Side-chain swaps in a minibinder against an archease domain-containing protein

The target was an archease domain-containing protein from Planctomycetota.

Target sequence: MRSENSLSGLCPGRITFRVTSGYELFDHTADLGIRGFGRTSAEIVEAMTAGFYAAVGGLALREGGETCRVTVAGDDEAVLLRDYLAVLLLRLERQLQVLKIDRVVRFGGGELSVEGTWREVDEGRSEFCAR

Starting binder sequence: MSERRKHAYLLFDKRLAERLRRKLGISFAPLLSGRAPMYIWVGEPSEEERREIDELIREVREEARRA

The predicted pose of the binder on its target:
Amino acid sequence: MRSENSLSGLCPGRITFRVTSGYELFDHTADLGIRGFGRTSAEIVEAMTAGFYAAVGGLALREGGETCRVTVAGDDEAVLLRDYLAVLLLRLERQLQVLKIDRVVRFGGGELSVEGTWREVDEGRSEFCAR
Amino acid sequence: MSERRKHAYLLFDKRLAERLRRKLGISFAPLLSGRAPMYIWVGEPSEEERREIDELIREVREEARRA
């Protein structure tokens, strides 16, 4: 399975081969940012999670992981997404773990809740790009 | 809950966020945790708005490359 250039993040195969949902880096270095698009709020969370990790670098992951649930509360979708990504950033910085989403449980009503698995980053085989 | 496409933008550049706010009225939610700053917006931009956003991103990118 050979991935394209833009598939530097989580597991391969999540490329915008359909124009229904996905993410794009503003630059292949991701210096300026990313955007995600989708039909539903759940697709936005998945796209931005993938884009966020892609902006960090080419992350190689170890097998296995621990199931988890990430929950944040806030006033609107931007705040929820911001605080959710802040949780992911902190986890990556402190534990070298990334979230593999299994499902978006809720995104609305003042809450964003995601179930998934914390996967360990293989630091020796990963390439970190952005700060 | 419309069938329109949702878009989310995550910016790592304050200058880009300021330009988008000034030119298009897009207000980003900042994360000021003392780490790398992030600026987030979620919305349902029209095709025209998306083109204008893309244009501005290209302009900032070109300026960064020449600086």

Every structure described here, and every gain, loss or lack of change, was computed rather than measured.

The first variant carried the binder swap L10T, and its predicted affinity was lower than that of the starting design. In the binder's first strand, L10 formed a backbone hydrogen bond with target I34 and rested against that residue. Threonine kept both contacts, but a smaller, more polar side chain probably suited the hydrophobic surroundings less well. The starting design remained the incumbent, the best design so far.

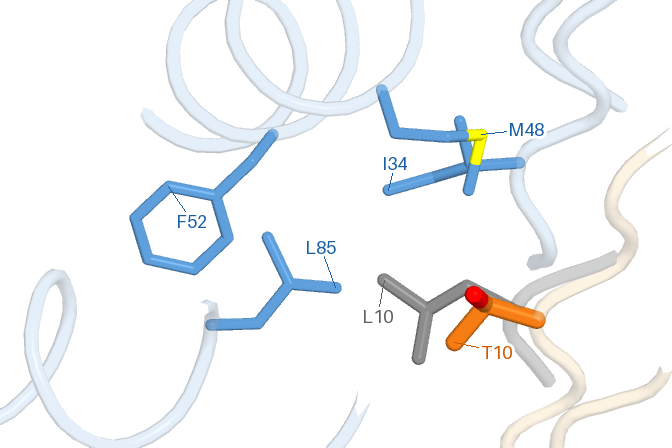
L10T, with the old side chain in gray, the new one in orange, and target I34, M48, F52 and L85 in blue. Throughout, dashed lines are the polar contacts of just the one model drawn; the description keeps to bonds found in a majority of the models.

S27K and G34R were made together, and the modelled interaction got stronger. Both positions lay in binder loops and had no steady contact with the target before or after, so the contacts did not explain the gain, and neither swap could be credited alone. This variant became the incumbent.

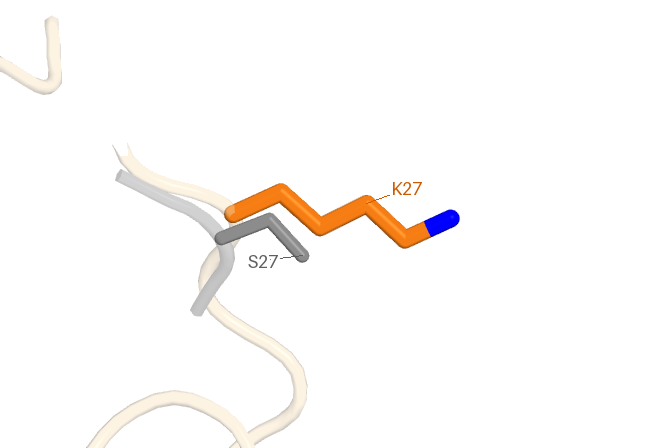
S27K, with no target residue close enough to be drawn.

The pair A8T and L31W was heavily disfavored by the calculation. In the first strand, threonine retained alanine's backbone hydrogen bond to target G36 and its contact with target M48. In the second strand, tryptophan lay against target R82 and A86, as leucine had. A hydroxyl in a hydrophobic spot or an oversized ring may have been costly, but the largely unchanged contacts left the cause open. Neither swap was kept.

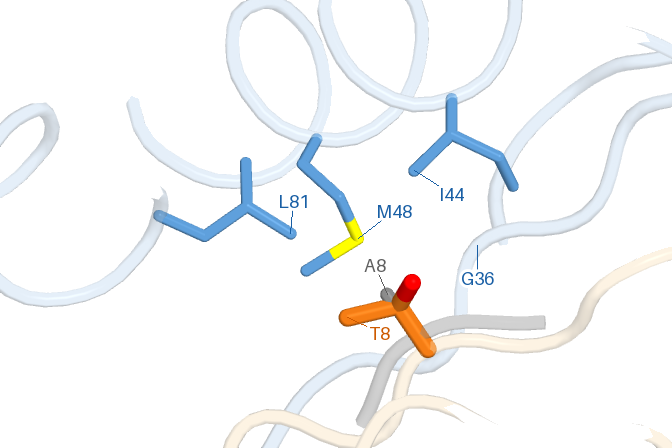
A8T beside target G36, I44, M48 and L81.

With K6R and A29L, predicted affinity fell. Arginine reproduced the first-strand lysine's interactions, including hydrogen bonds to target G38 and S41 and a salt bridge to target E77. Leucine in the second strand reached target V79 as well as A78. Nothing in these contacts accounted for the decline, and the incumbent stayed.

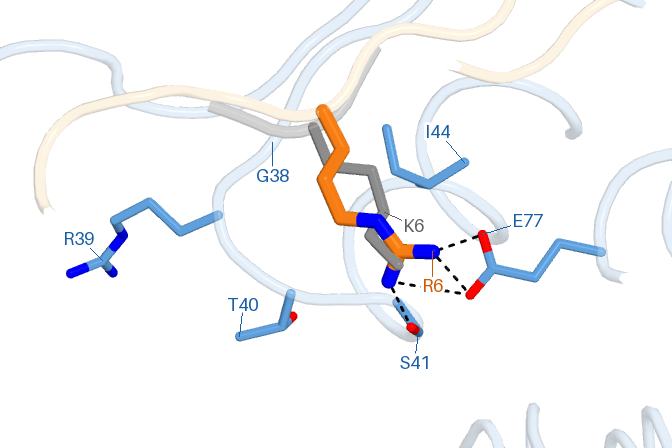
K6R among target G38, R39, T40, S41, I44 and E77.

Combining L11Q with D13A made the modelled interaction much weaker. Binder L11, at the end of the first strand, had leaned on target F26, while D13 in the following loop had met target L32. The variant could not be placed reliably on the target and was discarded. Losing a hydrophobic partner for the F26 ring was a plausible cause, although D13A may have contributed.

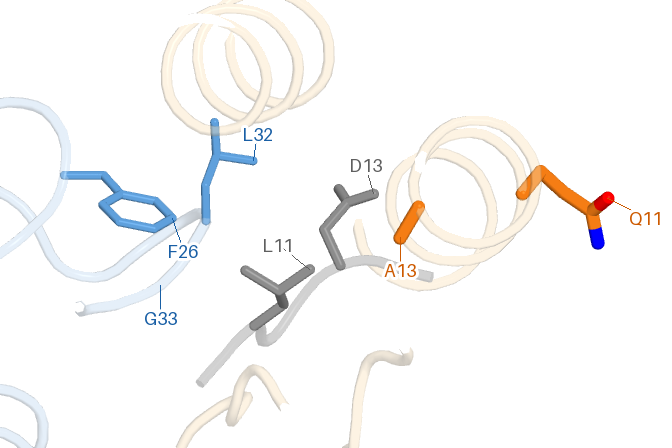
L11Q and D13A laid onto the earlier design's pose, with target F26, L32 and G33.

The next variant combined L11F, V42L and R61K, and the calculation disfavored it. Phenylalanine maintained the contact with target F26, and leucine in the third strand added one with target L81. In the second helix, lysine gave up arginine's salt bridge to target D27 while gaining a hydrogen bond to the backbone of target F26. Binder K6 also lost its salt bridge to target E77. The lost charge pairs may have outweighed the gains, and the swaps were dropped.

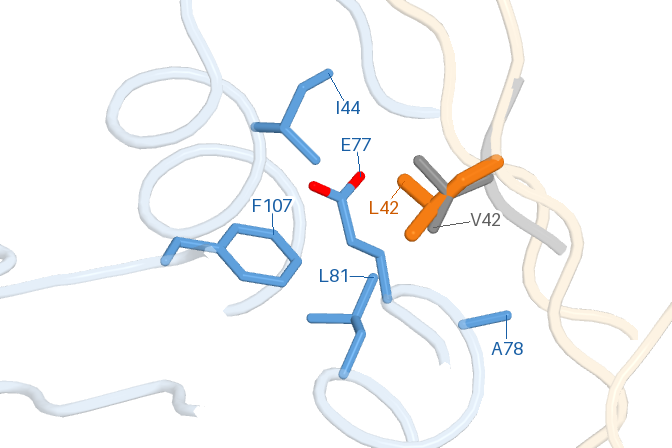
V42L near target I44, E77, A78, L81 and F107.

R5V with L11D gave a far lower predicted affinity and was not retained. Binder R5, in the loop before the first strand, had donated a hydrogen bond to the backbone of target V19, and L11 had covered target F26. No trustworthy arrangement of the new complex emerged. A carboxylate is a poor partner for an aromatic face, so suspicion again fell on position 11, though it had not been changed alone.

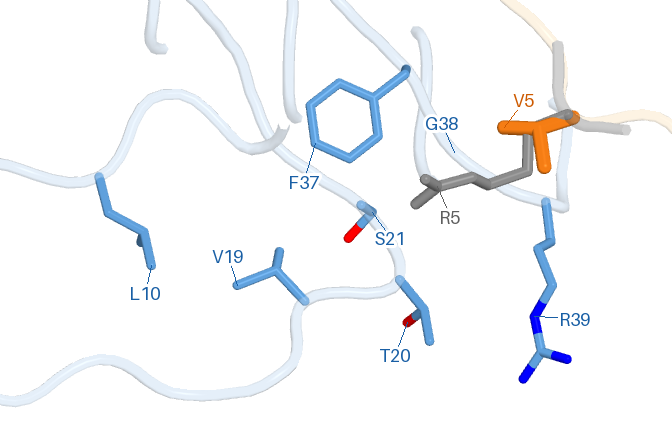
R5V with target L10, V19, T20, S21, F37, G38 and R39.

After R5F and L10I, the modelled interaction was about as strong as before. Phenylalanine traded the hydrogen bond to target V19 for contacts with target T20, F37, G38 and R39. Isoleucine stayed paired with target I34 and also reached target M48 and L85. Set beside L10T, this suggested that binder position 10 could accept branching near the backbone if the side chain remained hydrophobic. The incumbent was unchanged.

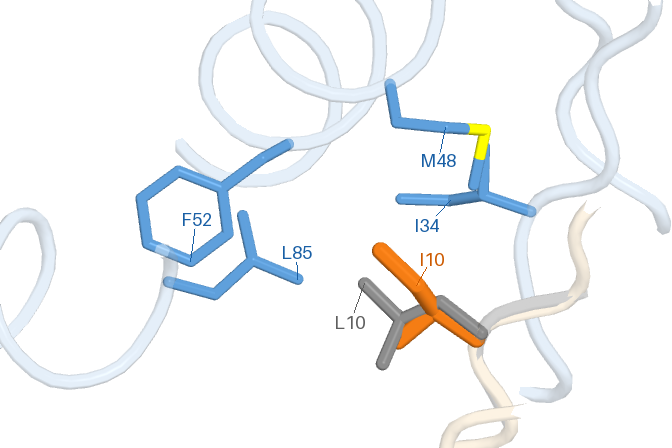
L10I beside target I34, M48, F52 and L85.

A variant with A8V, L11F and L31V came out roughly neutral in the calculation. Valine at position 8 extended beyond target M48 to I44 and L81, and phenylalanine still met target F26. The shorter side chain at position 31, however, lost its hold on target R82 and A86. Gains and losses may have cancelled, and none of the swaps went forward.

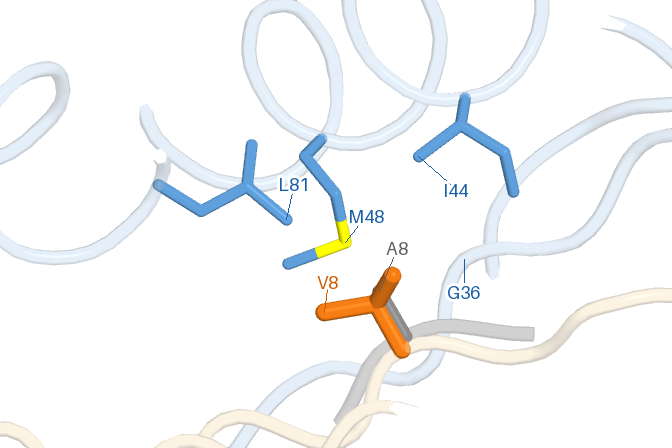
A8V alongside target G36, I44, M48 and L81.

H7Y, D54Y and R61A came next, and predicted affinity rose. In the first strand, histidine had touched target F37, whereas tyrosine lay against both target R35 and F37. The two swaps in the second helix removed salt bridges: Y54 lost aspartate's link to target R35 and found no steady partner, while A61 stayed against target D27 without a charge to offer. Those bridges were evidently dispensable in this combination, which became the incumbent.

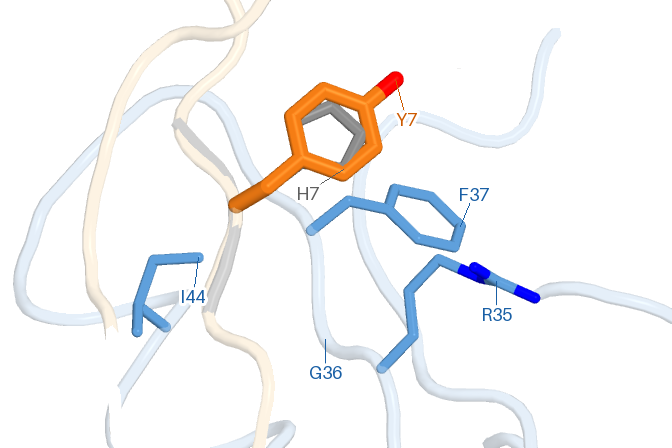
H7Y with target R35, G36, F37 and I44.

The single swap L16D sharply weakened the modelled interaction. In the first helix, L16 had only grazed target F26 and L32, and aspartate merely brushed target H28. Yet binder F12 lost its backbone hydrogen bond to target L32 and its contact with target G33, and binder D13 came away from target L32. The leucine, which was retained, probably supported this binder loop from behind.

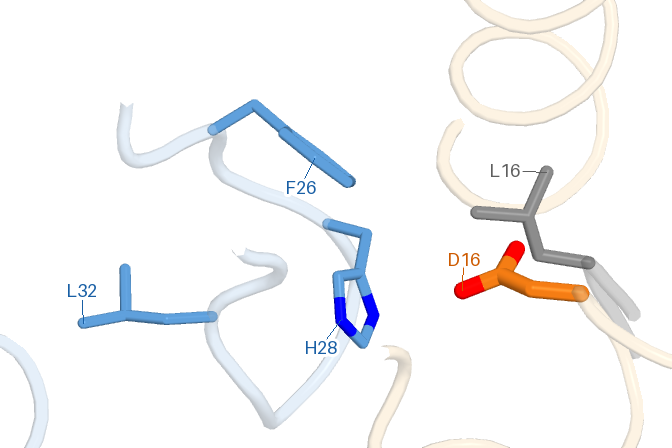
L16D near target F26, H28 and L32.

Y7H, on its own, lowered predicted affinity. Histidine still touched target R35 and F37 and even formed a hydrogen bond to that arginine, but contacts from binder R5 to target T20 and from binder F12 to target R131 disappeared. This reversal isolated a contribution from tyrosine, whose larger ring perhaps covered the site better. Y7 stayed.

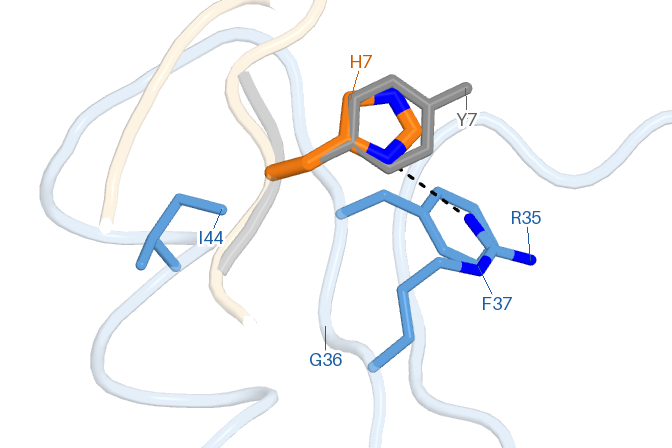
Y7H beside target R35, G36, F37 and I44.

The calculation strongly disfavored the combination of K6T, L11D and M38Q. Binder K6 had supplied the salt bridge to target E77, L11 had met target F26, and M38 in the third strand had lightly touched target F52, L85 and A86. The variant's placement was too uncertain to read new contacts, and it was set aside. Every variant with a polar residue at position 11 had behaved this way, though always with other swaps present.

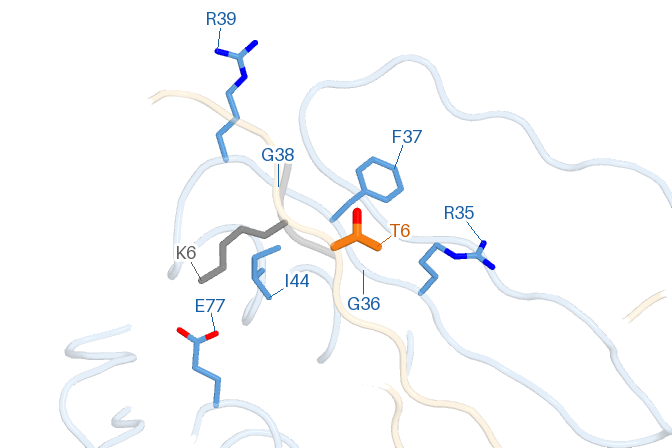
K6T among target R35, G36, F37, G38, R39, I44 and E77.

E3S left predicted affinity essentially unchanged. Glutamate, in the loop near the binder's N-terminus, had formed a salt bridge with target R18, while serine made no lasting contact. Such peripheral charge pairs often contribute little because water competes for both partners. The incumbent kept E3.

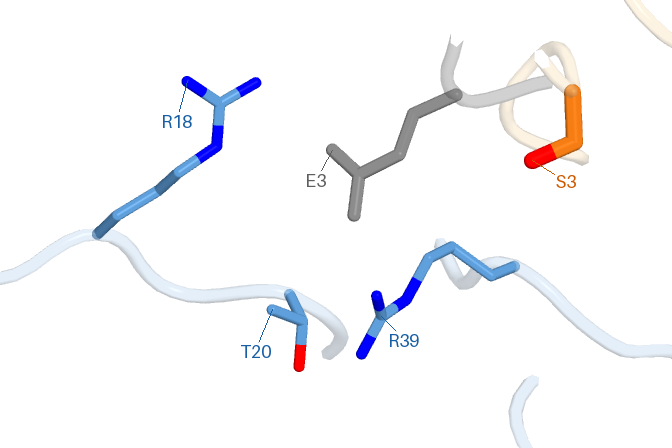
E3S near target R18, T20 and R39.

When Y7H was paired with R34G, the modelled interaction got weaker. Histidine again formed a hydrogen bond to target R35, but this time lay only against target F37. Binder position 34 had no steady partner with either residue. Since Y7H alone had already been unfavorable, the result did not establish a role for R34. Neither reversal was adopted.

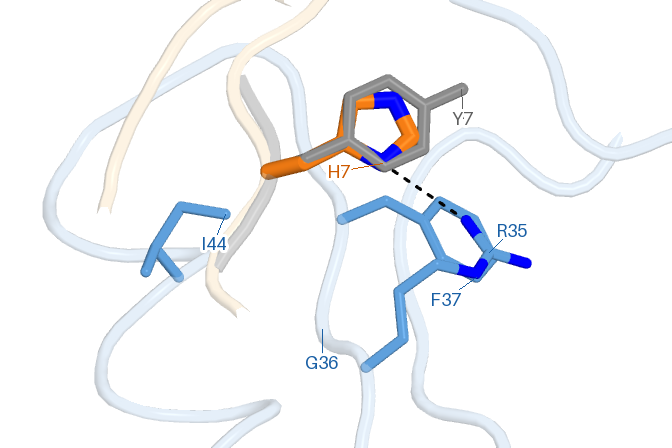
Y7H with target R35, G36, F37 and I44.

R4E together with A29D reduced predicted affinity. Binder loop position 4 made only glancing contact with target R39 in either form. A29 had nestled against target A78, whereas aspartate sat close to the negatively charged target D76, and binder I40 also lost its contact with A78. Charge repulsion was a likely cause, although R4E was not tested separately. The incumbent held.

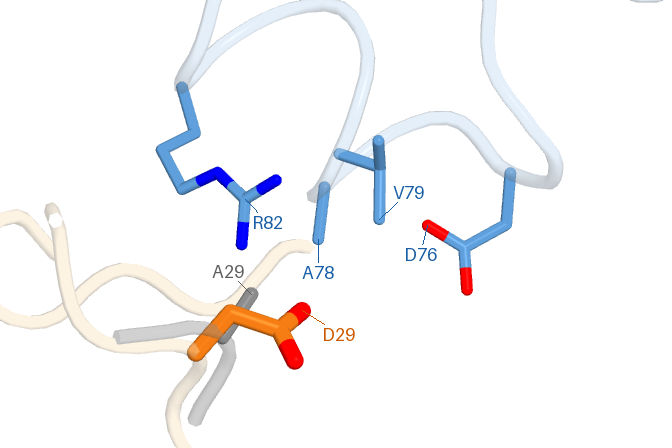
A29D beside target D76, A78, V79 and R82.

A variant carrying Y7H, L11F and A29V was disfavored by the calculation. Histidine exchanged tyrosine's close fit against target R35 for a hydrogen bond, phenylalanine preserved the contact with target F26, and valine spread from target A78 to V79 and R82. Losing tyrosine could have been enough to explain the result, leaving the other swaps hard to judge. None was carried forward.

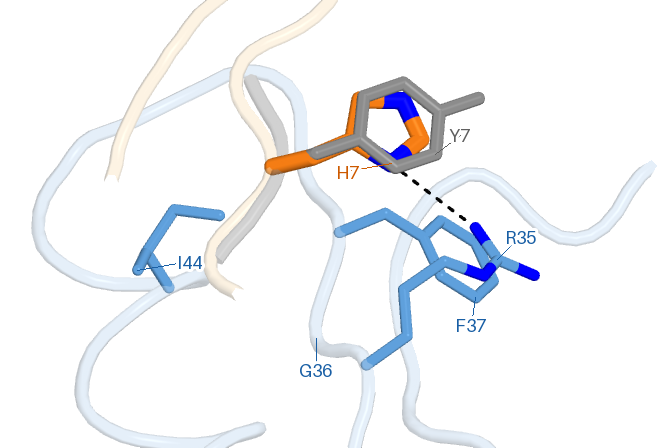
Y7H alongside target R35, G36, F37 and I44.

With P30V, the modelled interaction became stronger. In the second strand, the proline backbone had accepted a hydrogen bond from target R82, which valine only skimmed. Its neighbours gained contacts, however: A29 with target R82 and L31 with target L85. Binder Y54 also settled against target R35, while binder R5 left target V19 and T20 and binder V42 left target A78. Valine suits a strand better than proline and may have let this segment seat more comfortably. The variant became the incumbent.

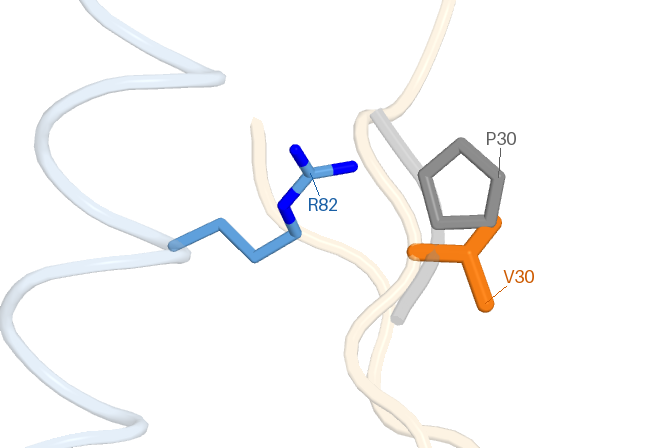
P30V next to target R82.

That variant was the best design overall. It carried H7Y, S27K, P30V, G34R, D54Y and R61A, and had a confidently modelled interface and a far higher predicted affinity than the start.

Final binder sequence: MSERRKYAYLLFDKRLAERLRRKLGIKFAVLLSRRAPMYIWVGEPSEEERREIYELIREVAEEARRA

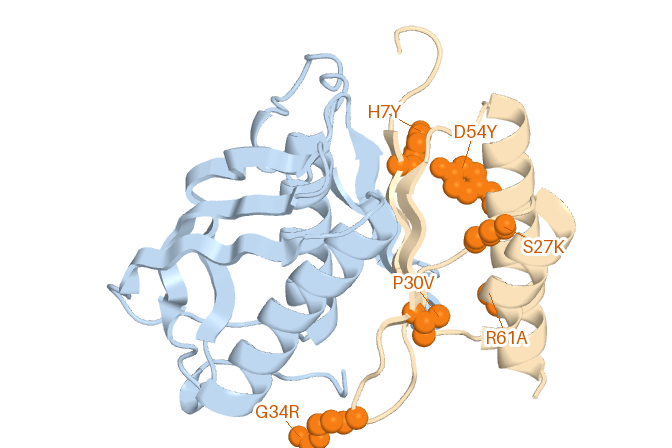
The whole final complex, with the target in pale blue, the binder in pale orange, and side chains that differ from the start as orange spheres.

Against this target, the predictions favored a binder strand whose backbone paired through positions 6, 8, 10 and the adjoining 12 with target G38, G36, I34 and L32. Along it, the preferred design had lysine at 6 for target E77, tyrosine at 7 over target R35 and F37, a small nonpolar residue at 8 against target M48, and hydrophobic residues at 10, 11 and 12 for target I34, F26 and L32. Leucine at 16 appeared to brace this region. Nonpolar binder residues at 29, 31, 40 and 42 covered the target helix from E77 to A86, with valine favored over proline at 30. The binder's second helix added Y54, I57 and V60 against target R35, F26 and L32, and R65 paired with target D27.

The calculation disfavored threonine at binder position 10, aspartate at 16 and histidine at 7. With less certainty, because other swaps accompanied them, it also argued against polar residues at 11, a negative charge at 29, and threonine at 8 combined with tryptophan at 31. Extra contacts alone did not reliably raise predicted affinity, whereas variants that put polar side chains into the hydrophobic patches consistently lowered it.